Engineer: Which surface of the target does this nanobody cover? The target is the transcription termination/antitermination protein NusG from Candidatus Cloacimonadota.

Its sequence is: MMKKWYIVHVFTGQEKKIKNLLEEQINLIGKKDEFGYVYIPVENIAKIKNKEKVITEKRIYPGYLVLEMEPNDENFRLVRNTSGVMDFLGSDKPQELSEAEAERMLEIMRTKVSRILREIPFQKGDSVIIIDGPFVDFNGVVEEAHLDREKVKVVVTIFGRATPVELSFLQVKLL

The starting binder is: DVQLVESGGGLVQPGGSLRLSCAASESISSDYAMAWYRQGPGEQRELVAVIFGVDMAFYADSVKGRFTISRDNAKNMVYLLMSNLRPEDTAVYYCNRDPDAPWGQGTQVTVSS

The two are predicted to dock like this:
């Protein structure tokens, strides 16, 4: 029987535990031939710090697993009954992914480097000028930077009052 | 956790269109899937659409070809464009990132002649 691709909704933060439980159940029942691999969506991110490149694996799409299996009632029930599984995408009628859809979902995980994060261009205490947005031409001091969202919190003085604002990296320039 | 506020619902005739909006209280990373659910009178909440990343969308069979989910991470917004609306689409619509979290108030869509 041909295996098909499905998305499974699980409790956020428990993806690894639930993957392990599901794989254990499949093995105990002797149905390994009817299931493919259970994927936790991840991407490979290169971080460049001090001119060095470090590749790390980051989980994406929290609360979802990607699963290949033969579509039959016993297998749907096995997955649904695994502790921490909420349901298949599509609930009563599990939505089968096309091969193209599954490949798109999985290609991120197979990409050697899907995203390159350069050294954070801003550190706490850096003097900056805002170059775009409603606070353009204001000077400020960086309070914190969030590399994963590419945002920087800058404290600007507006009418003598220190005011924190959150800006994108593109709105800010080092002085 | 992120607070999500739904809007854009209303009364519309069959065959009409509406665009629902979901405003997030903070930045929505493309690393998170975002979804729309709906709940009709006396019914359980059901998945309508989900988007992974920027453009990888999946739809319930009942709305496929009529509804489009999209997101604009720069504006912290998720949208549901609903076309060719039917009376069966009448429901309270909710957006969501984490179905374990409390649901918002939703936005009512009523399709009636």
């Amino acid at each position: 029987m041909m295996k098909k691709w499905y998305i499974v909704h699980v409790f956020t933060g428990q993806e690894k535990k639930i993957k392990n439980l599901l794989e254990e159940q499949i093995n105990l029942i002797g149905k390994k031939d009817e299931f493919g691999y259970v994927y936790i969506p991840v991407e490979n991110i290169a971080k460049i710090k001090n001119k060095e490149k470090v590749i790390t694996e980051k989980r994406i799409y929290p609360g979802y697993l990607v699963l290949e299996m033969e579509p039959n009632d016993e297998n749907f029930r096995l997955v649904r009954n695994t502790s921490g599984v909420m349901d298949f995408l599509g609930s009563d009628k599990p939505q089968e992914l096309s091969e193209a859809e599954a490949e798109r979902m999985l290609e991120i995980m197979r990409t050697k480097v899907s995203r390159i994060l350069r050294e954070i261009p801003f550190q706490k205490g850096d003097s900056v000028i805002i170059i775009d947005g409603p606070f353009v031409d204001f000077n400020g001091v960086v309070e914190e930077a969030h590399l994963d969202r590419e945002k920087v919190k800058v404290v600007v003085t507006i009418f003598g009052r220190a005011t924190p604002v959150e800006l994108s990296f593109l709105q800010v320039k080092l002085l | 956790d992120v607070q999500l506020v739904e809007s854009g619902g209303g009364l519309v005739q069959p065959g009409g269109s509406l665009r629902l909006s979901c405003a997030a209280s903070e930045s929505i990373s493309s690393d998170y899937a975002m979804a729309w659910y709906r709940q009709g009178p006396g019914e359980q909440r059901e998945l309508v659409a989900v988007i992974f990343g920027v453009d990888m969308a999946f739809y319930a069979d009942s709305v496929k070809g009529r509804f489009t989910i999209s997101r604009d991470n720069a504006k912290n917004m998720v949208y549901l464009l609903m076309s060719n609306l039917r009376p069966e689409d009448t429901a309270v619509y909710y957006c969501n990132r984490d179905p374990d979290a409390p649901w918002g108030q939703g936005t009512q869509v009523t399709v009636s002649s």

Analyst: It covers a largely hydrophobic face of beta strands, along with neighboring loops and a helix, with charged residues at the rim. Every structure and binding outcome here is computed, with no measured affinity behind it. Numbering is sequential along each chain and follows no antibody scheme.

Engineer: Each step is compared with the best design so far, the parent sequence. What comes of Y32F in CDR1 with D100S in CDR3?

Analyst: Predicted binding is improved, and both swaps enter the parent sequence. Binder Phe32 rests on target Pro62 as the tyrosine did, while binder Ser100 settles against target Phe11, which the aspartate only grazed. The binder shifts, and its framework Tyr37 gains a hydrogen bond to target His9, though its Asp55 loses a salt bridge to target Arg104. Removing a charge beside an aromatic ring may help, but neither swap is tested alone.

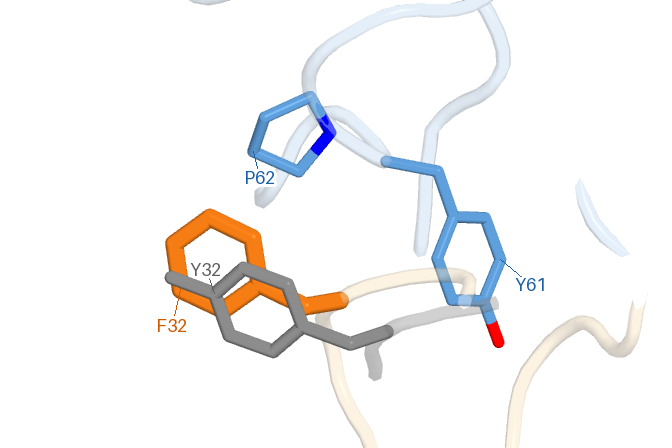
Y32F near target Tyr61 and Pro62, with the old side chain gray, the new one orange and target residues blue. Only one of the repeated predictions is pictured each time, with dashes for its possible hydrogen bonds; the text counts only contacts that most of the models share.

Engineer: How about D31N in CDR1 with P99V in CDR3?

Analyst: The pair ranks far worse. Binder Asn31 avoids the aspartate's like-charge encounter with target Glu43. However, binder Pro99 lay against target His9, Val10, Phe11 and Met86, and valine merely brushes His9. The pose moves, breaking binder Tyr37's hydrogen bond. Losing the proline's fit is a plausible cause, though the two effects can't be separated.

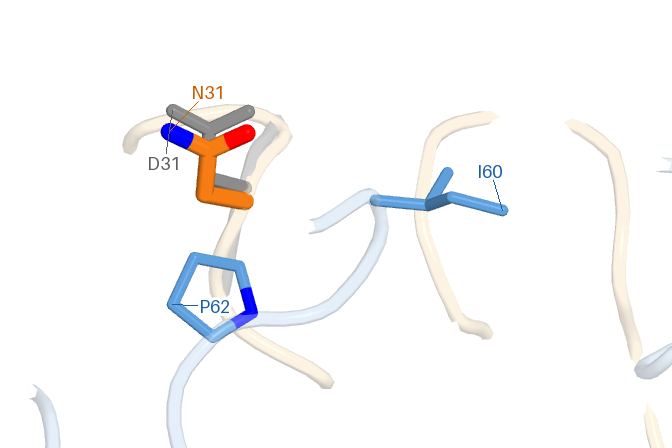
D31N with target Ile60 and Pro62, the old binder overlaid on the new pose.

Engineer: What does F58W do in CDR2?

Analyst: It is predicted to diminish binding sharply. Binder Phe58 sits among target Ile7, Leu97, Glu101 and Met105. Tryptophan meets target Leu89 and Gln95 instead, and the displaced binder loses its Tyr37 contacts with target His9 and Met86. The double ring seems too large for the original niche.

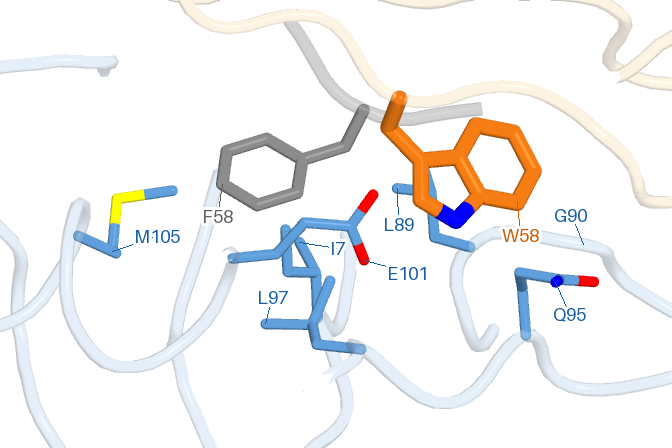
F58W among target Ile7, Leu89, Gln95, Leu97, Glu101 and Met105.

Engineer: And D31Q with F32L, both in CDR1?

Analyst: That step underperforms badly in silico. Binder Gln31 sheds the negative charge but only skims target Glu43, Ile60 and Tyr61, and binder Leu32 gives up the ring's contact with target Pro62. Hydrogen bonds from CDR3 to target His9 and Thr12 also go, suggesting that changes in one loop can unsettle another.

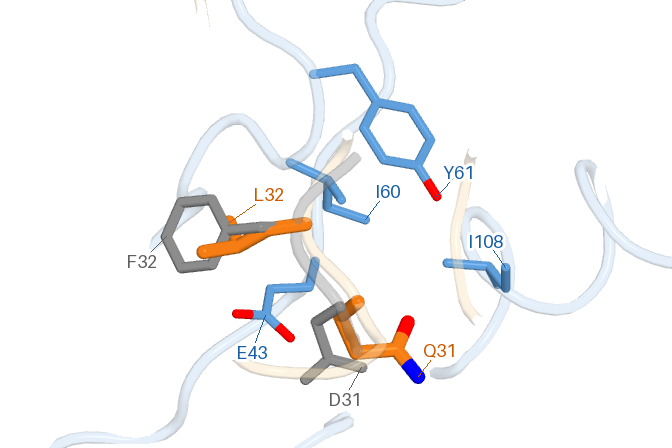
D31Q and F32L near target Glu43, Ile60 and Tyr61, the old binder overlaid on the new pose.

Engineer: What about F32M in CDR1 with D98F in CDR3?

Analyst: The predicted effect is strongly negative. In the parent sequence, binder Phe32 touches target Pro62, and binder Asp98 hydrogen-bonds to target Thr12. A phenylalanine side chain cannot make such bonds, but the variant has no reliable placement, so its contacts are unknown.

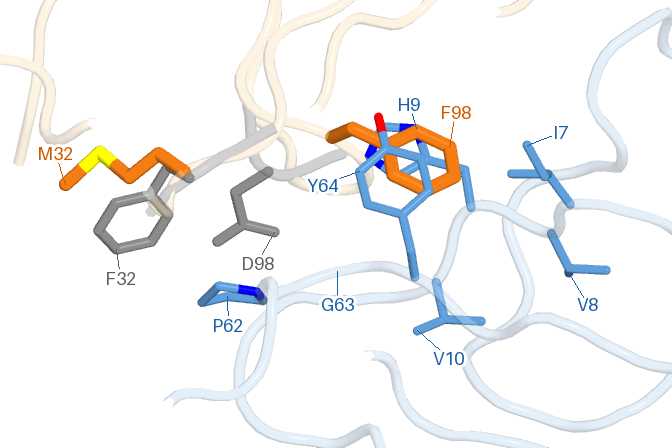
D98F and F32M overlaid on the earlier pose, near target His9, Val10, Pro62 and Tyr64.

Engineer: How does Y59F in CDR2 fare?

Analyst: It outperforms the parent sequence in silico and is carried forward. With or without its hydroxyl, the ring makes only glancing contact with target Leu89 and Gln95. Elsewhere, binder Ser30 gains a hydrogen bond to target Arg115. The local contacts don't explain the gain.

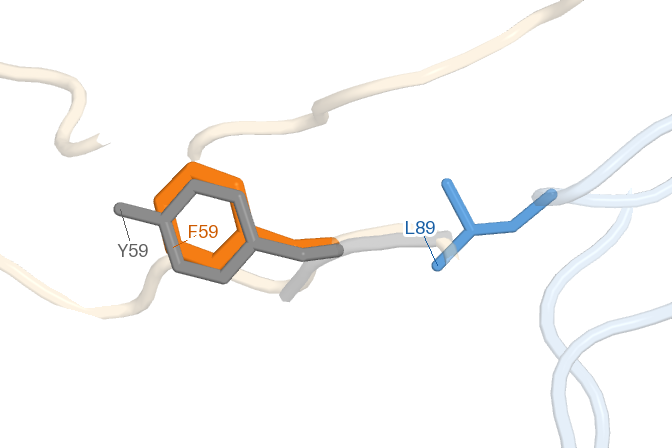
Y59F beside target Leu89.

Engineer: What follows from R97Y with S100Y in CDR3?

Analyst: Predicted binding is greatly reduced. Binder Arg97 had a backbone hydrogen bond with target His9, whereas its replacement finds no lasting partner. Binder Tyr100 still meets target Phe11. As the pose changes, binder Asp31 trades its salt bridge with target Arg59 for one with Lys58, and binder Ser30 lets go of target Arg115. Either swap could be responsible.

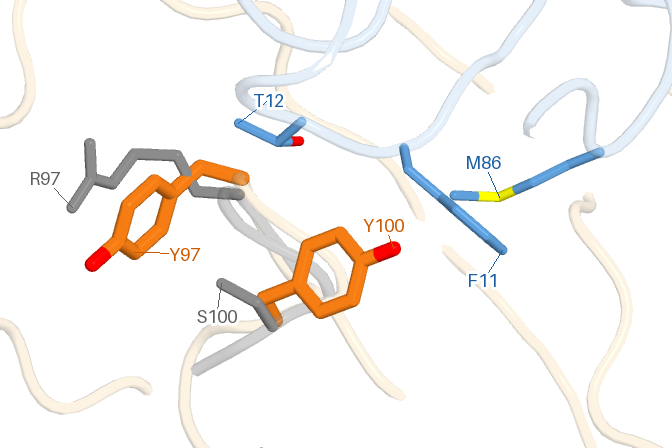
S100Y and R97Y with target Phe11, Thr12 and Met86, the old binder overlaid on the new pose.

Engineer: And F52V in CDR2?

Analyst: It ranks far worse. Binder Phe52 nestles among target Ile7, Tyr61, Tyr64 and Met105, and with valine no dependable binding arrangement emerges. Valine is hydrophobic too, but probably too short to fill the space between those side chains.

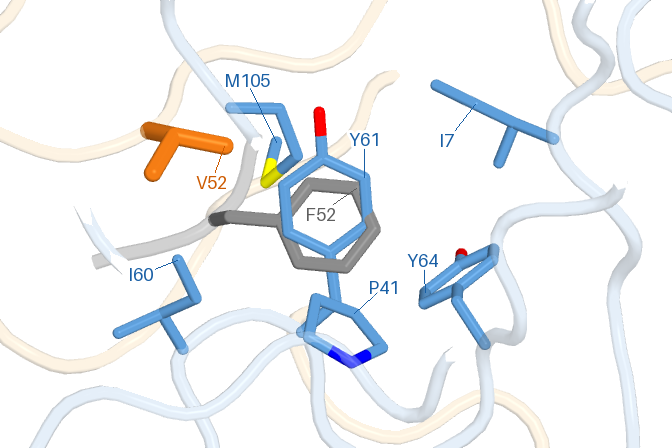
F52V among target Ile7, Tyr61, Tyr64 and Met105.

Engineer: What happens with S100F in CDR3?

Analyst: It underperforms by a wide margin in silico. Serine leaned on target Phe11, and the ring also reaches target Val10, Gly84, Val85 and Met86. Yet binder Asp98 loses its hydrogen bond to the backbone of target Thr12, and binder Asp31 its salt bridge to target Arg59. The added bulk apparently costs more in polar pairings than it returns in packing.

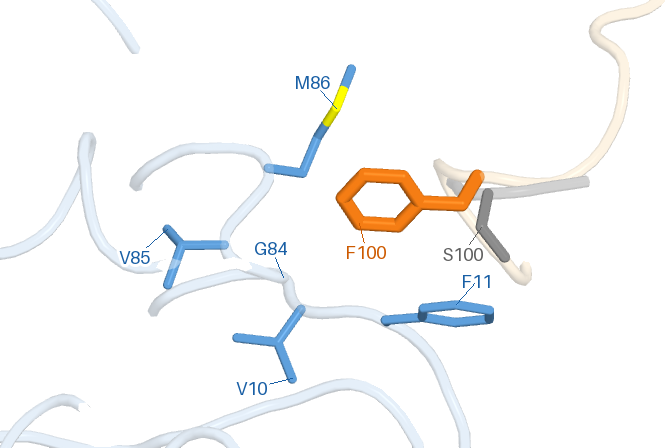
S100F with target Val10, Phe11, Gly84, Val85 and Met86.

Engineer: How does M56I in CDR2 compare?

Analyst: This swap is predicted to diminish binding substantially. Binder Met56 lies along the target helix at Arg104, Met105 and Ile108. Isoleucine touches target Glu101 and Met105, and the binder moves, losing CDR1 links to target Arg59 and Arg115. A long, flexible chain may follow this helix better than a branched one.

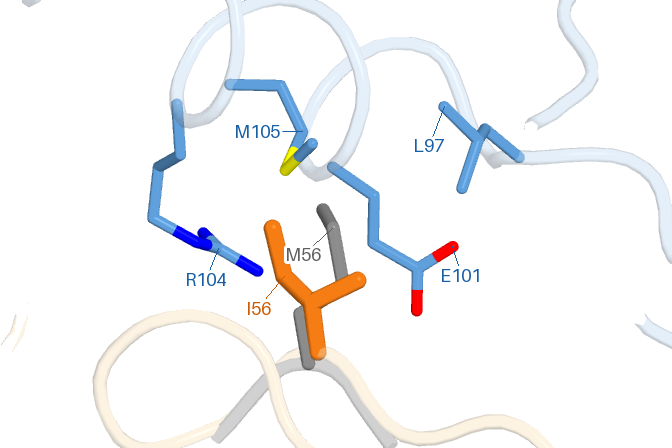
M56I with target Leu97, Glu101, Arg104 and Met105, the old binder overlaid on the new pose.

Engineer: What about D31F in CDR1?

Analyst: Its predicted effect is large and negative. Although binder Asp31 sits near the like charge of target Glu43, in this parent sequence it forms salt bridges with target Arg59 and Arg115. Phenylalanine forms neither and hardly reaches Arg115. Those attractions likely outweigh the repulsion.

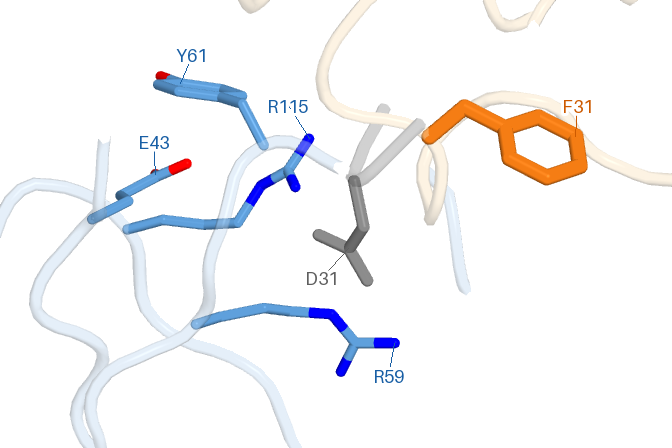
D31F with target Glu43, Arg59, Tyr61 and Arg115.

Engineer: And F58Y in CDR2 together with P99Y in CDR3?

Analyst: They rank far worse. No trustworthy pose remains to compare with the close packing of binder Phe58 and Pro99. One swap brings a hydroxyl to a mostly nonpolar niche, and the other replaces a compact, rigid residue with a bulky one. Either might spoil the fit.

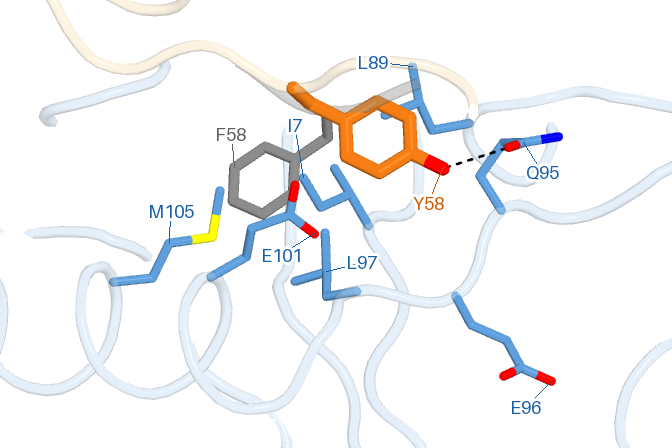
F58Y among target Ile7, Leu89, Leu97, Glu101 and Met105.

Engineer: What does M34Y do in CDR1?

Analyst: Predicted binding is essentially unchanged, and the parent sequence stays as it is. Both side chains scarcely reach target Tyr64, though binder Tyr37 loses its contact with target Met86. So marginal a position may simply have little influence on the interface.

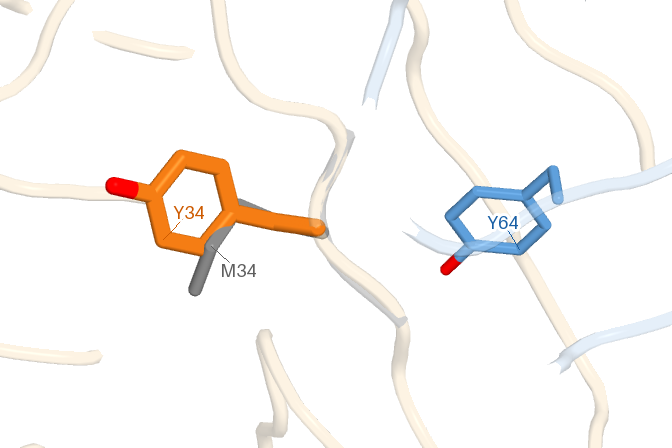
M34Y beside target Tyr64.

Engineer: How about S30V in CDR1 with D55F in CDR2?

Analyst: The pair underperforms heavily in silico. Binder Val30 lacks the hydroxyl of serine, and the hydrogen bond to target Arg115 gives way to a faint touch on target Tyr61. Binder Asp55 was just within reach of target Arg104, while phenylalanine finds no steady partner. Both swaps seem to add hydrophobic surface without burying it.

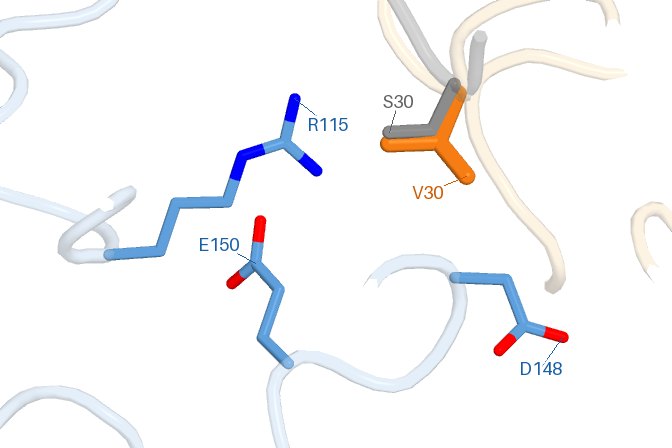
S30V with target Arg115, Asp148 and Glu150.

Engineer: What comes of M34L in CDR1 with P99S in CDR3?

Analyst: Predicted binding is reduced. Binder Leu34 loses the slight contact with target Tyr64. Binder Ser99 keeps most of the proline's neighbors and adds hydrogen bonds to target Val10 and Thr12, but CDR1 loses links to target Arg59 and Arg115. Proline's rigidity may be worth more than the new bonds, although this step doesn't isolate it.

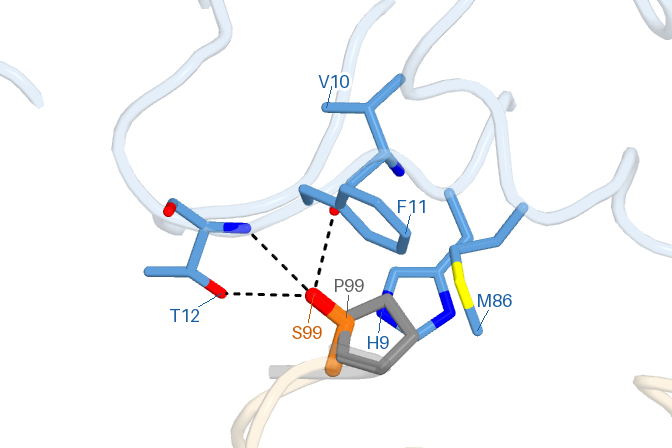
P99S with target His9, Val10, Phe11, Thr12 and Met86.

Engineer: And D98Q in CDR3?

Analyst: It ranks far worse. Binder Asp98 lies against target Thr12 and hydrogen-bonds to its backbone, while the glutamine variant cannot be placed with confidence. Glutamine is longer and uncharged, and either difference could upset that bond.

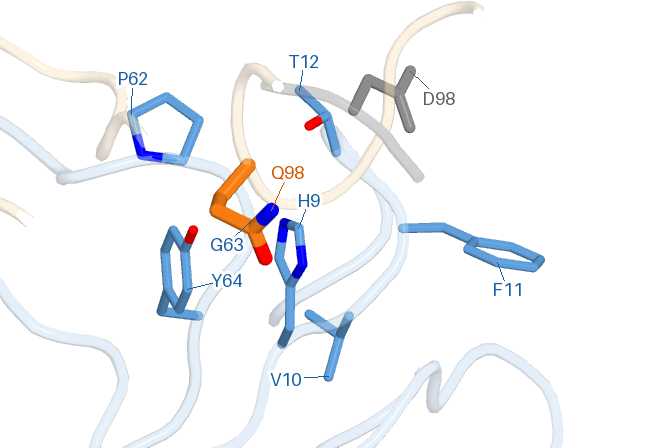
D98Q overlaid on the earlier pose, near target His9, Val10, Phe11 and Thr12.

Engineer: What about D98S?

Analyst: The predicted effect is strongly negative. Serine hydrogen-bonds to target Thr12, but the aspartate's bond to that residue's backbone is gone. Binder Arg97 also loses its bond to target His9, and binder Tyr37 and Trp103 come away from target Met86. Being small and polar appears insufficient here.

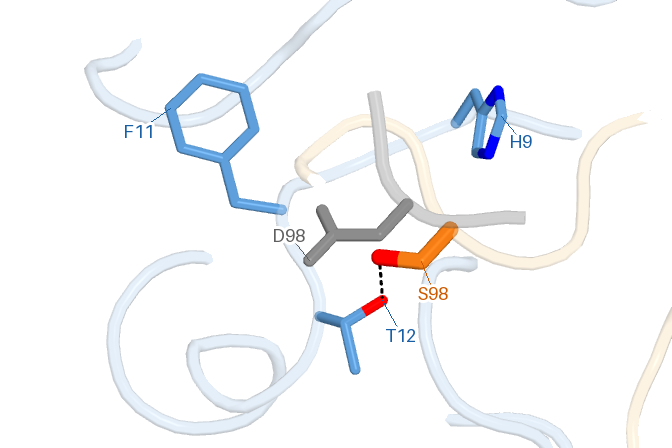
D98S with target His9, Phe11 and Thr12.

Engineer: And D98K?

Analyst: Predicted binding is much reduced, and no credible pose emerges. Lysine reverses the charge and is far longer. Taken together, the swaps here suggest that the backbone of target Thr12 is best met by a short, negatively charged hydrogen-bond acceptor.

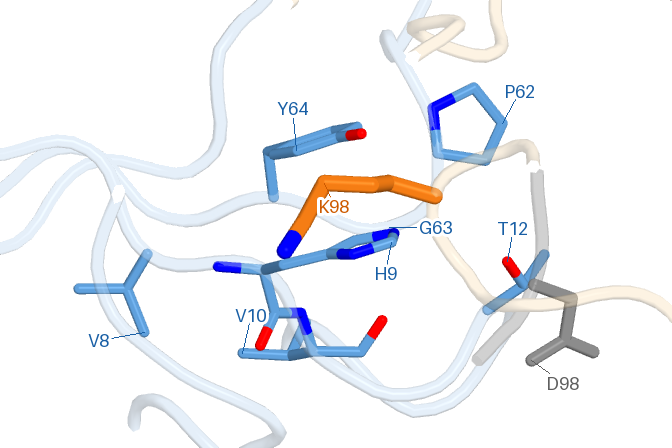
D98K overlaid on the earlier pose, near target His9, Val10, Thr12 and Tyr64.

Engineer: Which design is best overall?

Analyst: The one carrying Y32F, Y59F and D100S, which ranks far better than the start and has a confidently predicted interface.

Its sequence is: DVQLVESGGGLVQPGGSLRLSCAASESISSDFAMAWYRQGPGEQRELVAVIFGVDMAFFADSVKGRFTISRDNAKNMVYLLMSNLRPEDTAVYYCNRDPSAPWGQGTQVTVSS

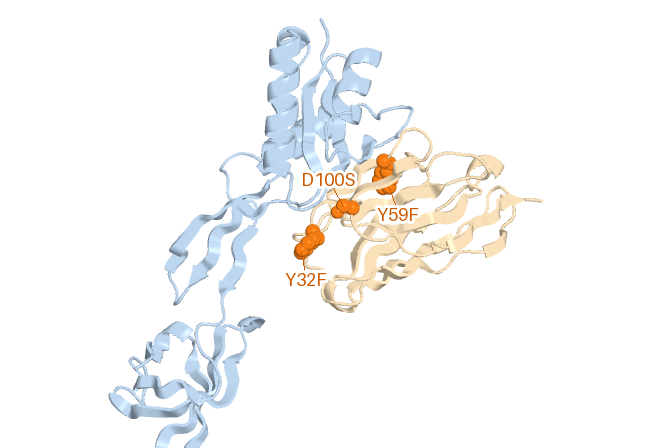
The whole final complex, with the target pale blue, the binder pale orange and side chains that differ from the start as orange spheres.

Engineer: So what does this target want from a binder?

Analyst: The predictions favor a closely fitted hydrophobic CDR2, with binder Phe52 against target Ile7, Tyr61 and Tyr64, Phe58 between target Ile7 and the helix, and a flexible Met56 along that helix. Phenylalanine is also preferred to tyrosine at binder position 59, for unclear reasons.

In CDR3 they favor Asp98 at the backbone of target Thr12. Mostly on the evidence of paired swaps, they also favor binder Arg97, a compact Pro99 and a small, neutral residue at 100. In CDR1, Asp31 and probably Ser30 supply polar partners for the target's arginines. The binder's framework completes the interface, with Tyr37 at target His9, Leu47 at target Leu89 and Trp103 at target Met86.

They argue against shrinking binder residue 52, enlarging 58, branching 56, putting a ring at 100, or replacing the aspartates at 31 and 98. Extra contacts at one position are no guarantee of better predicted binding, especially when hydrogen bonds and salt bridges are lost elsewhere.